The target is a GyrI-like small molecule binding domain-containing protein from the Terrabacteria group.

Target sequence: MKQIPKQPAQLFAGHAYTVENSDQLGTFQPAWQDFEAQLGFKTLDDLAEIPNRSAMVVFSPYDTFLYWIGSLLPADAAVPKPYEAFRLPEATAGQVRQPATSVLLKQLPLATSFNKGLQIIEKAGYPLPERLGQTDHPYYLESYLIQDGAVHQVAYRLYIDPHQLKGVDEYE

Starting minibinder: MNIFFAPVILIVYELRRLQRRARRAGDTNPDHQFDFDLLEEVDPRNIAAMRALVQRMIDLIEKLR

Here is the predicted structure of the unmutated complex.
Amino acid sequence: MKQIPKQPAQLFAGHAYTVENSDQLGTFQPAWQDFEAQLGFKTLDDLAEIPNRSAMVVFSPYDTFLYWIGSLLPADAAVPKPYEAFRLPEATAGQVRQPATSVLLKQLPLATSFNKGLQIIEKAGYPLPERLGQTDHPYYLESYLIQDGAVHQVAYRLYIDPHQLKGVDEYE
Amino acid sequence: MNIFFAPVILIVYELRRLQRRARRAGDTNPDHQFDFDLLEEVDPRNIAAMRALVQRMIDLIEKLR
């Protein structure tokens, strides 16, 4: 079984959206447009170790989720209003990086990008938790890394606790 | 009518889970398998095709439960 490396604690700074901020095609283009118009990435780029355009899906145990738009920042960053901050733990996560030239997730149905990310993570040898919303860290991220003013790379990340692969109810 | 396609991520994850469980139990029936590449191949602007794809996933979840 592949070892699952620990990610350091981080902050996700941005704004949380719901399915009501998606369109009839299942994209979150309306949420991205709202984020860029109301908040933007200038301040986040100054705080980030590596400038990034990121989405985070936070699953619940009730068949719902939140869609965060923002940037990953160092855990000790001072996040100014009006950005919100979500603390990502020091915890195991499967992460795979690939070349990228644009923030494709802005234009794709979330189900399409999520399915692609899951396939990439599983193909890299990381086990997928059976009941993601019933884990301690139900977070999926796509982070588009900026170098020299352009997207250069995408990172797909799923937090995976090897002790919670079967979900809480099945692990007794 | 079709404003709910964003929640399809929950259907995708559940169906992937059930298919892994069926495979572990020795199920080799090809009618119990979904080709997830279809999510990238179907034009999302074709609402009818997307709805049919989602309905096929829901039907298979019910069959595999």

All structures and outcomes here are computed predictions, untested by experiment.

## Variant 1: Positions 10, 24 and 39

Do L10F, R24H and L39T make the binder bind better? Prediction: no, it binds worse, so the starting design remains the current lead.

In the binder's first helix, Phe10 keeps leucine's contacts with target Phe59 and Asp63 and adds Thr64, Phe65 and Leu132. However, His24 loses arginine's salt bridge to target Glu130, and Thr39, in the second helix, loses a backbone hydrogen bond to target Thr112. Those losses may outweigh the extra packing.

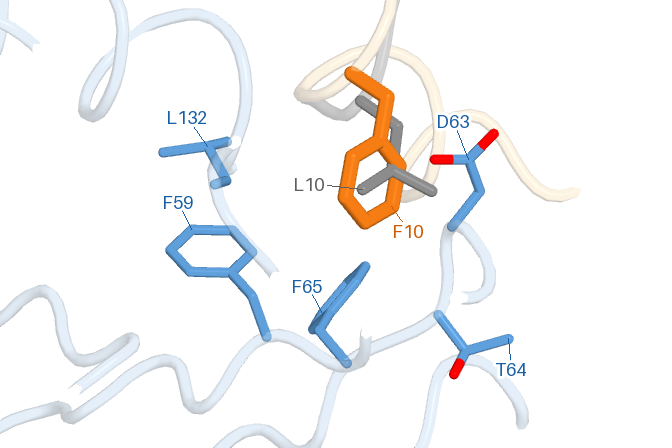
L10F beside target Phe59, Asp63 and Phe65, with the old side chain gray, the new one orange and target residues blue. In every panel, a dashed line is a polar contact in that particular model; the text follows the consensus of the predictions, so the two can differ.

## Variant 2: Positions 10, 13 and 48

Do L10Y, Y13W and A48E weaken or strengthen binding? Prediction: neither; it holds steady, and the edits are not kept.

Binder Tyr10 gains hydrogen bonds to the target backbone at Ser60 and Thr64. Binder Trp13 packs more widely than tyrosine but gives up its hydrogen bond to the backbone of target Pro129, so gains and losses may cancel. Position 48 has no lasting contact either way.

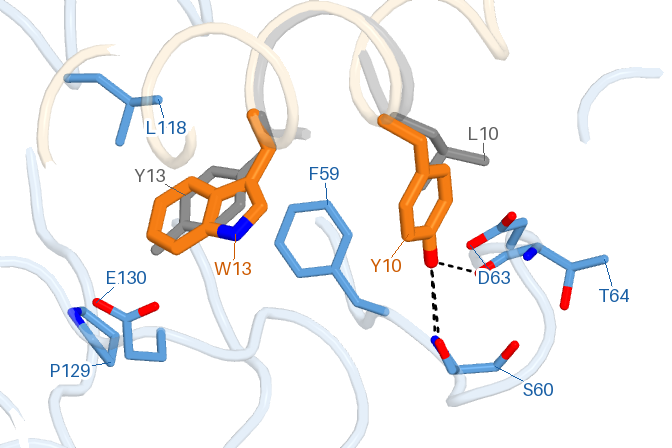
Y13W and L10Y with target Phe59, Ser60, Thr64, Leu118 and Pro129.

## Variant 3: Positions 9 and 29

Is the variant with I9A and N29D an improvement over the current lead? Prediction: no, it is a large step backward.

The variant cannot be placed reliably on the target. Binder Ile9 normally nestles among target Phe59, Phe65, Leu110, Ala111 and Phe114, and alanine would leave much of that hydrophobic space empty. This seems likelier to matter than the edit at Asn29, a binder loop residue without steady contact, though the two are not separated.

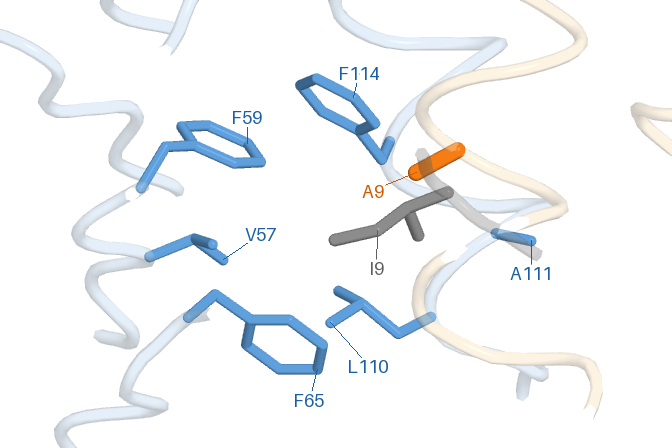
I9A among target Phe59, Phe65, Leu110, Ala111 and Phe114.

## Variant 4: Position 10

Does L10K make the binder bind better? Prediction: no, it binds far worse.

Binder Lys10 forms a salt bridge with target Asp63 and a hydrogen bond to the backbone of target Tyr62, but leucine's packing against target Phe59 disappears. The new polar contacts apparently cannot replace that hydrophobic fit.

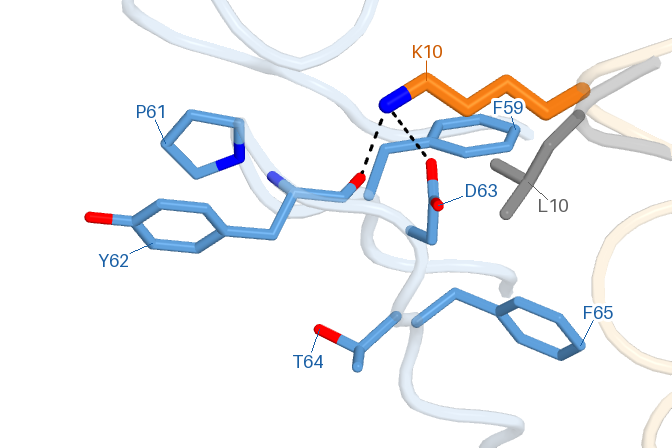
L10K near target Phe59, Tyr62 and Asp63.

## Variant 5: Positions 7, 13 and 36

Do P7V, Y13I and F36S weaken or strengthen binding? Prediction: they weaken it greatly.

Binder Ile13 touches target Phe59 but loses tyrosine's reach to Leu118 and Pro129, including the hydrogen bond. Binder Ser36 retains the backbone hydrogen bond to target Asn115 without phenylalanine's packing, while Val7 meets target Val19 as proline does. Losing either aromatic ring could be responsible.

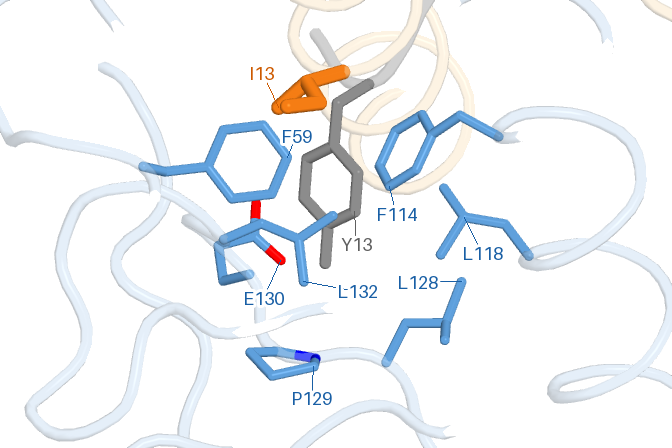
Y13I with target Phe59, Phe114, Leu118, Pro129 and Leu132.

## Variant 6: Positions 20 and 24

Do R20M and R24Y improve on the current lead? Prediction: no, they are a major setback.

No dependable bound arrangement emerges. In the current lead, Arg20 rests against target Leu128 and Arg24 pairs with target Glu130. Removing both positive charges near that acidic residue may loosen this end of the first helix.

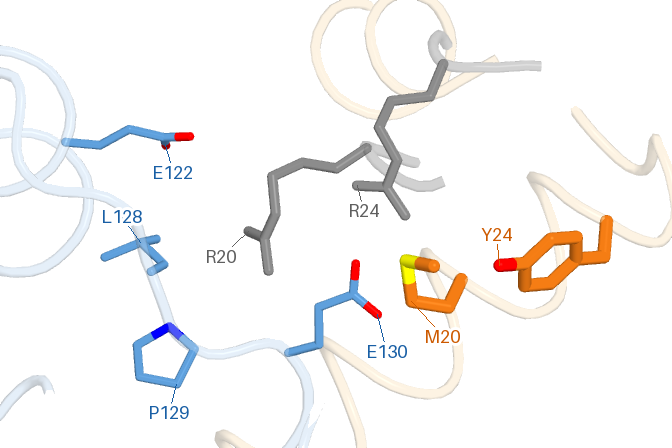
R20M and R24Y, overlaid on the earlier design's pose, near target Glu122, Leu128 and Glu130.

## Variant 7: Position 17

Does R17E help the binder hold its target? Prediction: no, binding is far worse.

Binder Arg17 lies against target Glu130 and near the like charge of target Arg131, so a charge reversal might look helpful. Yet the variant's placement becomes uncertain. One plausible reason is repulsion between the new glutamate and target Glu130.

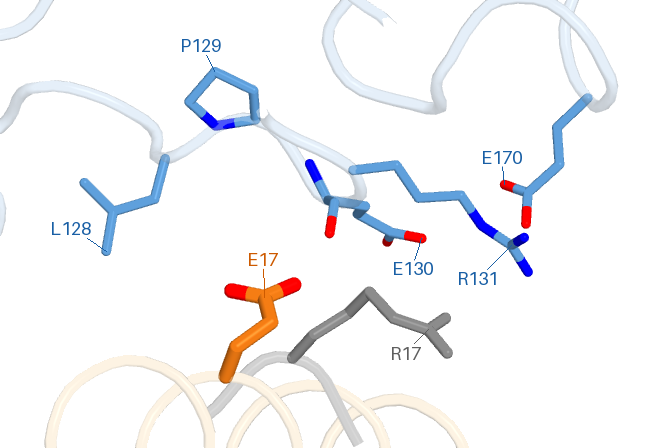
R17E, overlaid on the earlier design's pose, beside target Glu130 and Arg131.

## Variant 8: Positions 9, 20 and 45

Is binding weaker or stronger with I9L, R20I and R45I? Prediction: much weaker.

There is no trustworthy complex from which to read new contacts. Leucine branches differently from isoleucine and may fit the target pocket around Phe59 and Phe114 poorly. But the binder also loses Arg20, which touches target Leu128, and the loop residue Arg45, which grazes target Leu25, so the cause remains open.

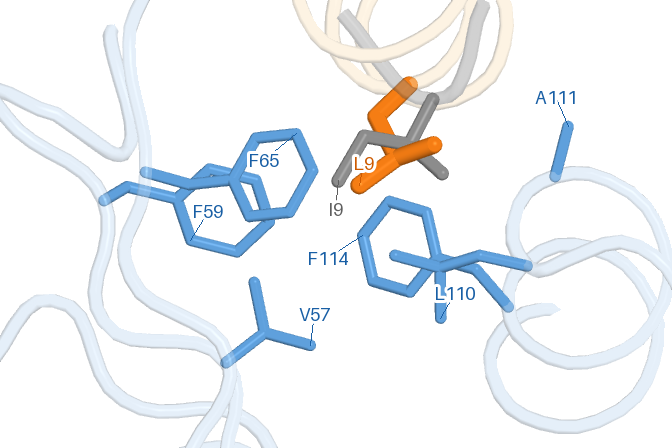
I9L among target Phe59, Phe65, Leu110 and Phe114.

## Variant 9: Positions 3, 5 and 10

Is the variant with I3H, F5Q and L10E an improvement? Prediction: no, it falls far behind the current lead.

Polar side chains replace hydrophobic ones lying near target Gln24, Leu25 and Phe59, respectively, and no convincing docking results. Binder Glu10 is a reasonable suspect, since it would also bring a negative charge close to target Asp63.

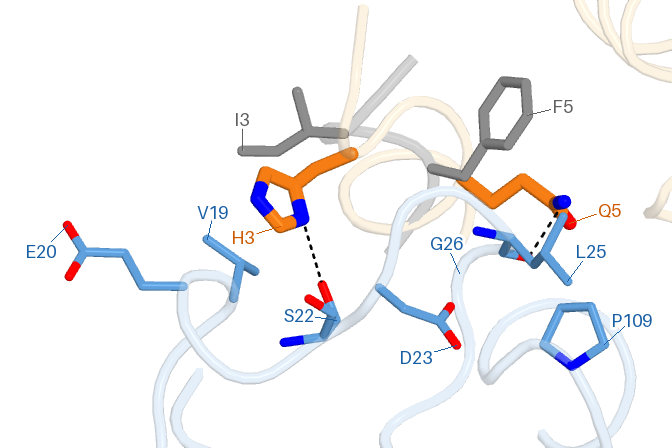
F5Q and I3H near target Val19, Ser22 and Leu25.

## Variant 10: Position 5

Does F5L make the binder bind better? Prediction: yes, binding goes up, and this becomes the current lead.

Binder Phe5, early in the first helix, leans on target Leu25. Its replacement makes no steady contact here, and Ile47 in the binder's third helix meets Leu25 instead. The smaller side chain may let the helices settle differently, though the contacts alone do not explain the gain.

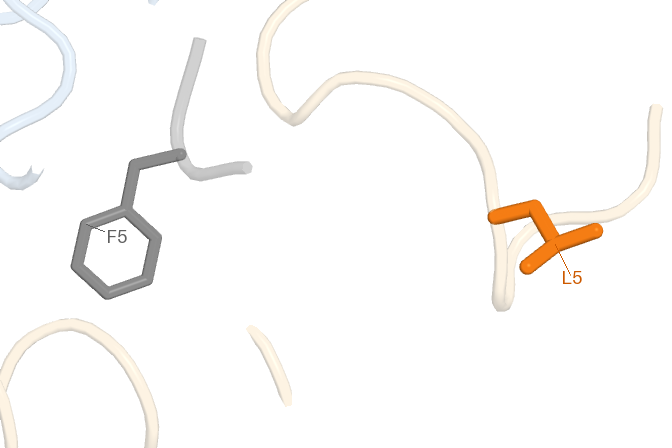
F5L, with the old binder overlaid on the new pose and no target residue close enough to draw.

## Variant 11: Positions 37, 40 and 45

Do D37K, E40H and R45E weaken or strengthen binding? Prediction: they weaken it sharply.

Binder positions 37 and 45 only skim target Gln119 and Leu25, before and after, and His40 even gains a hydrogen bond to target Asn115 and packing against Lys116. These contacts do not explain the drop. Removing the second helix's negative charges near target Lys116 might contribute.

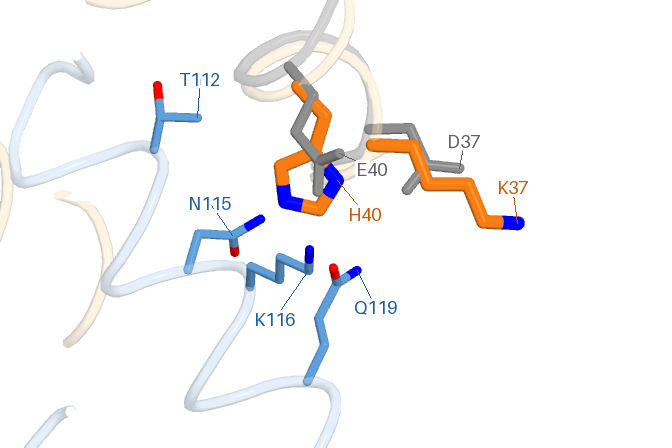
E40H and D37K with target Thr112, Asn115, Lys116 and Gln119.

## Variant 12: Position 4

Is the F4P variant an improvement over the current lead? Prediction: no, it is on par, and is set aside.

Neither side chain at this binder loop position holds a contact with the target, which fits the neutral result. Elsewhere, binder Glu40 gains a hydrogen bond to target Gln119 without evident benefit.

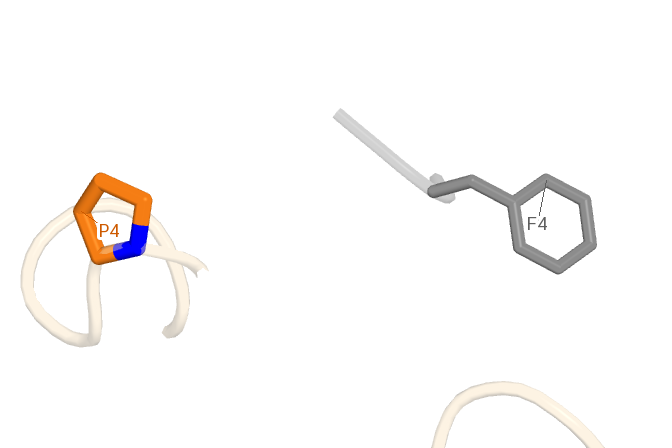
F4P, with the old binder overlaid on the new pose and no target residue near enough to show.

## Variant 13: Positions 17, 23 and 36

Do R17E, R23V and F36N improve binding? Prediction: no, it gets far worse.

The binder has no reliable placement, as with R17E alone, so that charge reversal beside target Glu130 may be enough. Replacing binder Phe36, which rests on target Asn115, and Arg23, which brushes target Glu122, could add to the damage.

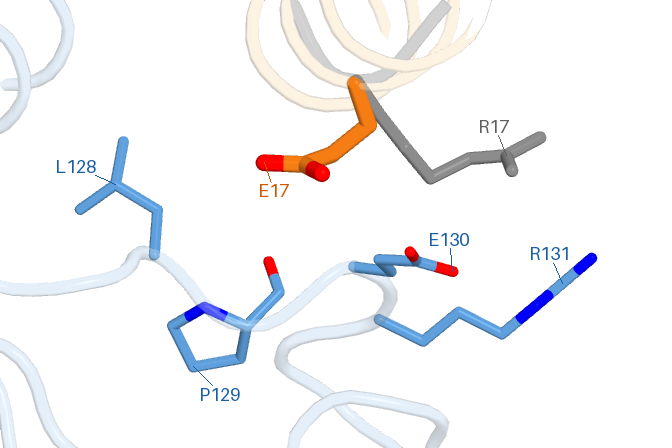
R17E near target Leu128, Pro129, Glu130 and Arg131.

## Variant 14: Positions 1, 14 and 39

Do M1L, E14Q and L39M loosen or tighten binding? Prediction: they loosen it a great deal.

Binder Leu1 loses methionine's contact with target Asp63, and neutral Gln14 loses glutamate's salt bridge to target Arg131. Binder Met39 preserves leucine's contacts and adds target Ala111. The missing salt bridge is a plausible cause, although no variant isolates it.

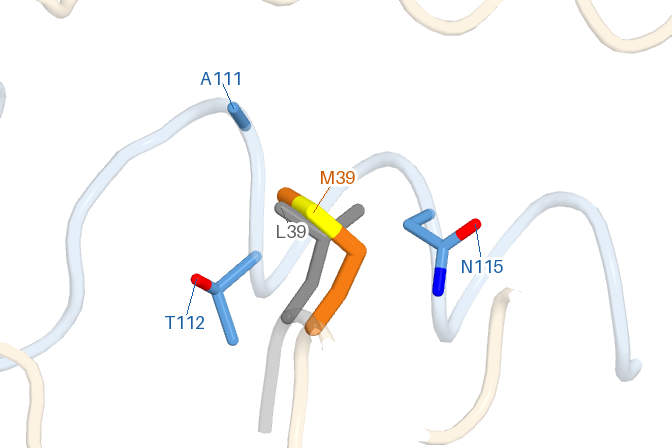
L39M beside target Ala111, Thr112 and Asn115.

## Variant 15: Position 7

Does the P7R variant outdo the current lead? Prediction: no, binding is about level, so proline stays.

Binder Pro7, which now sits against target Phe65, gives way to an arginine that hydrogen bonds to the backbone of target Asp63. Binder Arg16 also gains a hydrogen bond to target Gln119. The exchange appears roughly even.

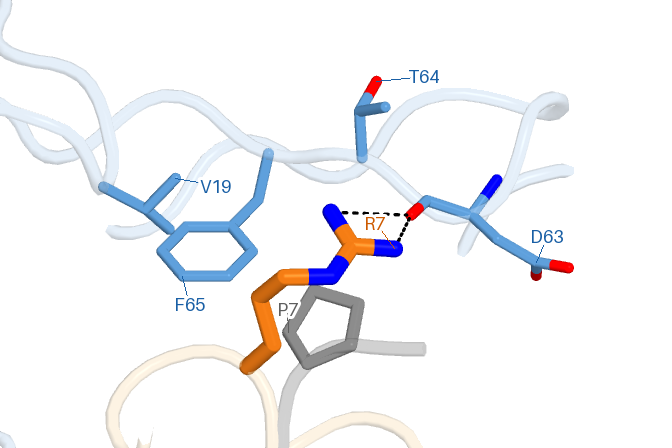
P7R with target Val19, Asp63 and Phe65.

## Variant 16: Position 13

Does Y13L make the binder bind better? Prediction: no, it binds much worse.

Like isoleucine earlier, binder Leu13 touches target Phe59, Phe114 and Leu132 but misses Leu118 and Pro129. The salt bridge from binder Glu14 to target Arg131 also disappears. Since the tryptophan variant holds steady without the Pro129 hydrogen bond, aromatic size and reach may matter most here.

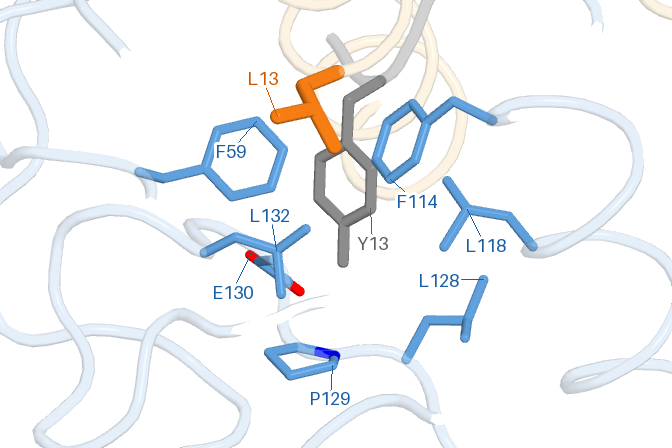
Y13L among target Phe59, Phe114, Leu118, Pro129 and Leu132.

## Variant 17: Positions 1, 7 and 10

Do M1S, P7N and L10F weaken or strengthen binding? Prediction: they strengthen it, and all three join F5L in the current lead.

Binder Phe10 extends leucine's packing on target Phe59 and Asp63 to Thr64 and Phe65. Meanwhile, binder Ser1 lets go of target Asp63, and Asn7 only brushes target Val19 and Phe65. Adding a ring to this aromatic patch is the likeliest benefit, but L10F is never tried alone and also appears in the unsuccessful first variant.

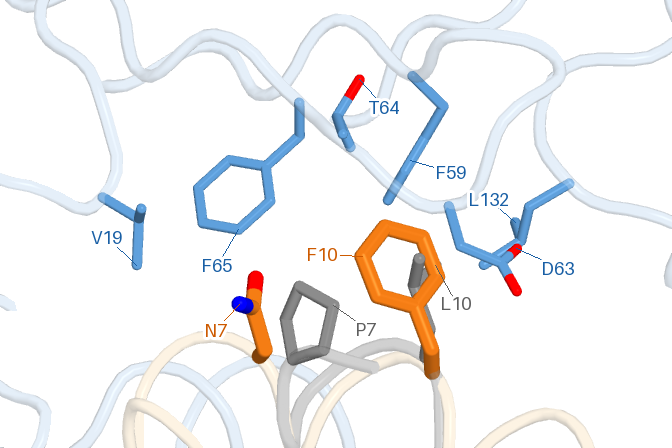
L10F and P7N with target Val19, Phe59, Asp63, Thr64 and Phe65.

## Variant 18: Positions 4 and 47

Is the variant with F4P and I47E an improvement over the current lead? Prediction: yes, an improvement, and both edits are kept.

Binder position 4 now touches target Val19 with either side chain. Binder Glu47 gives up isoleucine's contact with target Leu25 and adds a hydrogen bond to Gln24, whose amide suits a carboxylate partner. Binder Glu40 also settles against target Lys116. The neutral result for F4P alone points toward I47E, although it comes from an earlier lead.

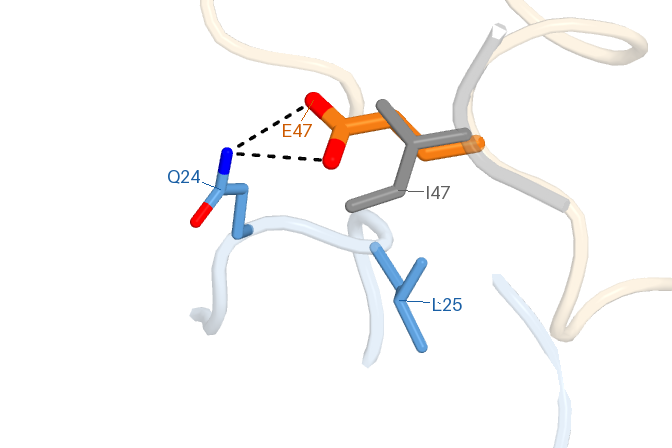
I47E beside target Gln24 and Leu25.

## What this target wants

The best design carries M1S, F4P, F5L, P7N, L10F and I47E. It is predicted to bind far better than the start, with a confidently modelled interface.

Final sequence: SNIPLANVIFIVYELRRLQRRARRAGDTNPDHQFDFDLLEEVDPRNEAAMRALVQRMIDLIEKLR

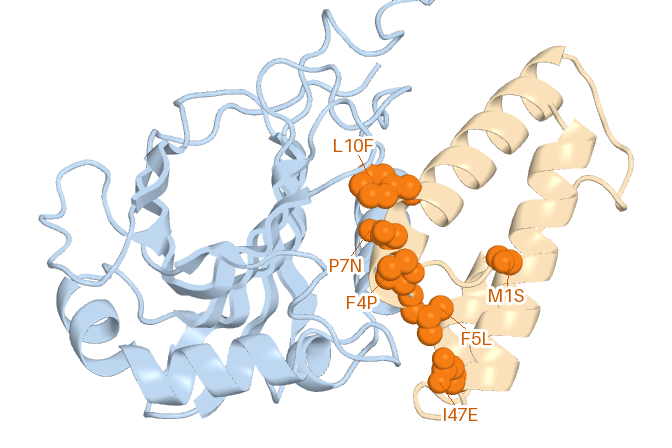
The final complex, with the target pale blue, the binder pale orange and side chains that differ from the start as orange spheres.

The predictions favor a hydrophobic center on the binder's first helix: isoleucine at 9 among target Phe59, Phe65 and Phe114, phenylalanine beside it at 10, and a large aromatic at 13 reaching target Leu118 and Pro129. They also prefer leucine to phenylalanine at 5, which touches target Leu25 in the final complex.

Around that center, they favor keeping binder Arg16, Arg17 and Arg24 along target Glu122 and Glu130, and binder Phe36 and Leu39 with their backbone hydrogen bonds to target Asn115 and Thr112. Acidic side chains appear to suit binder positions 37, 40 and 47, where they hydrogen bond to target Gln119 or Gln24.

The clearest things to avoid, each predicted to be very costly alone, are lysine at 10, leucine at 13 and glutamate at 17. Combined edits suggest similar caution about replacing binder Ile9, Glu14 or Arg20.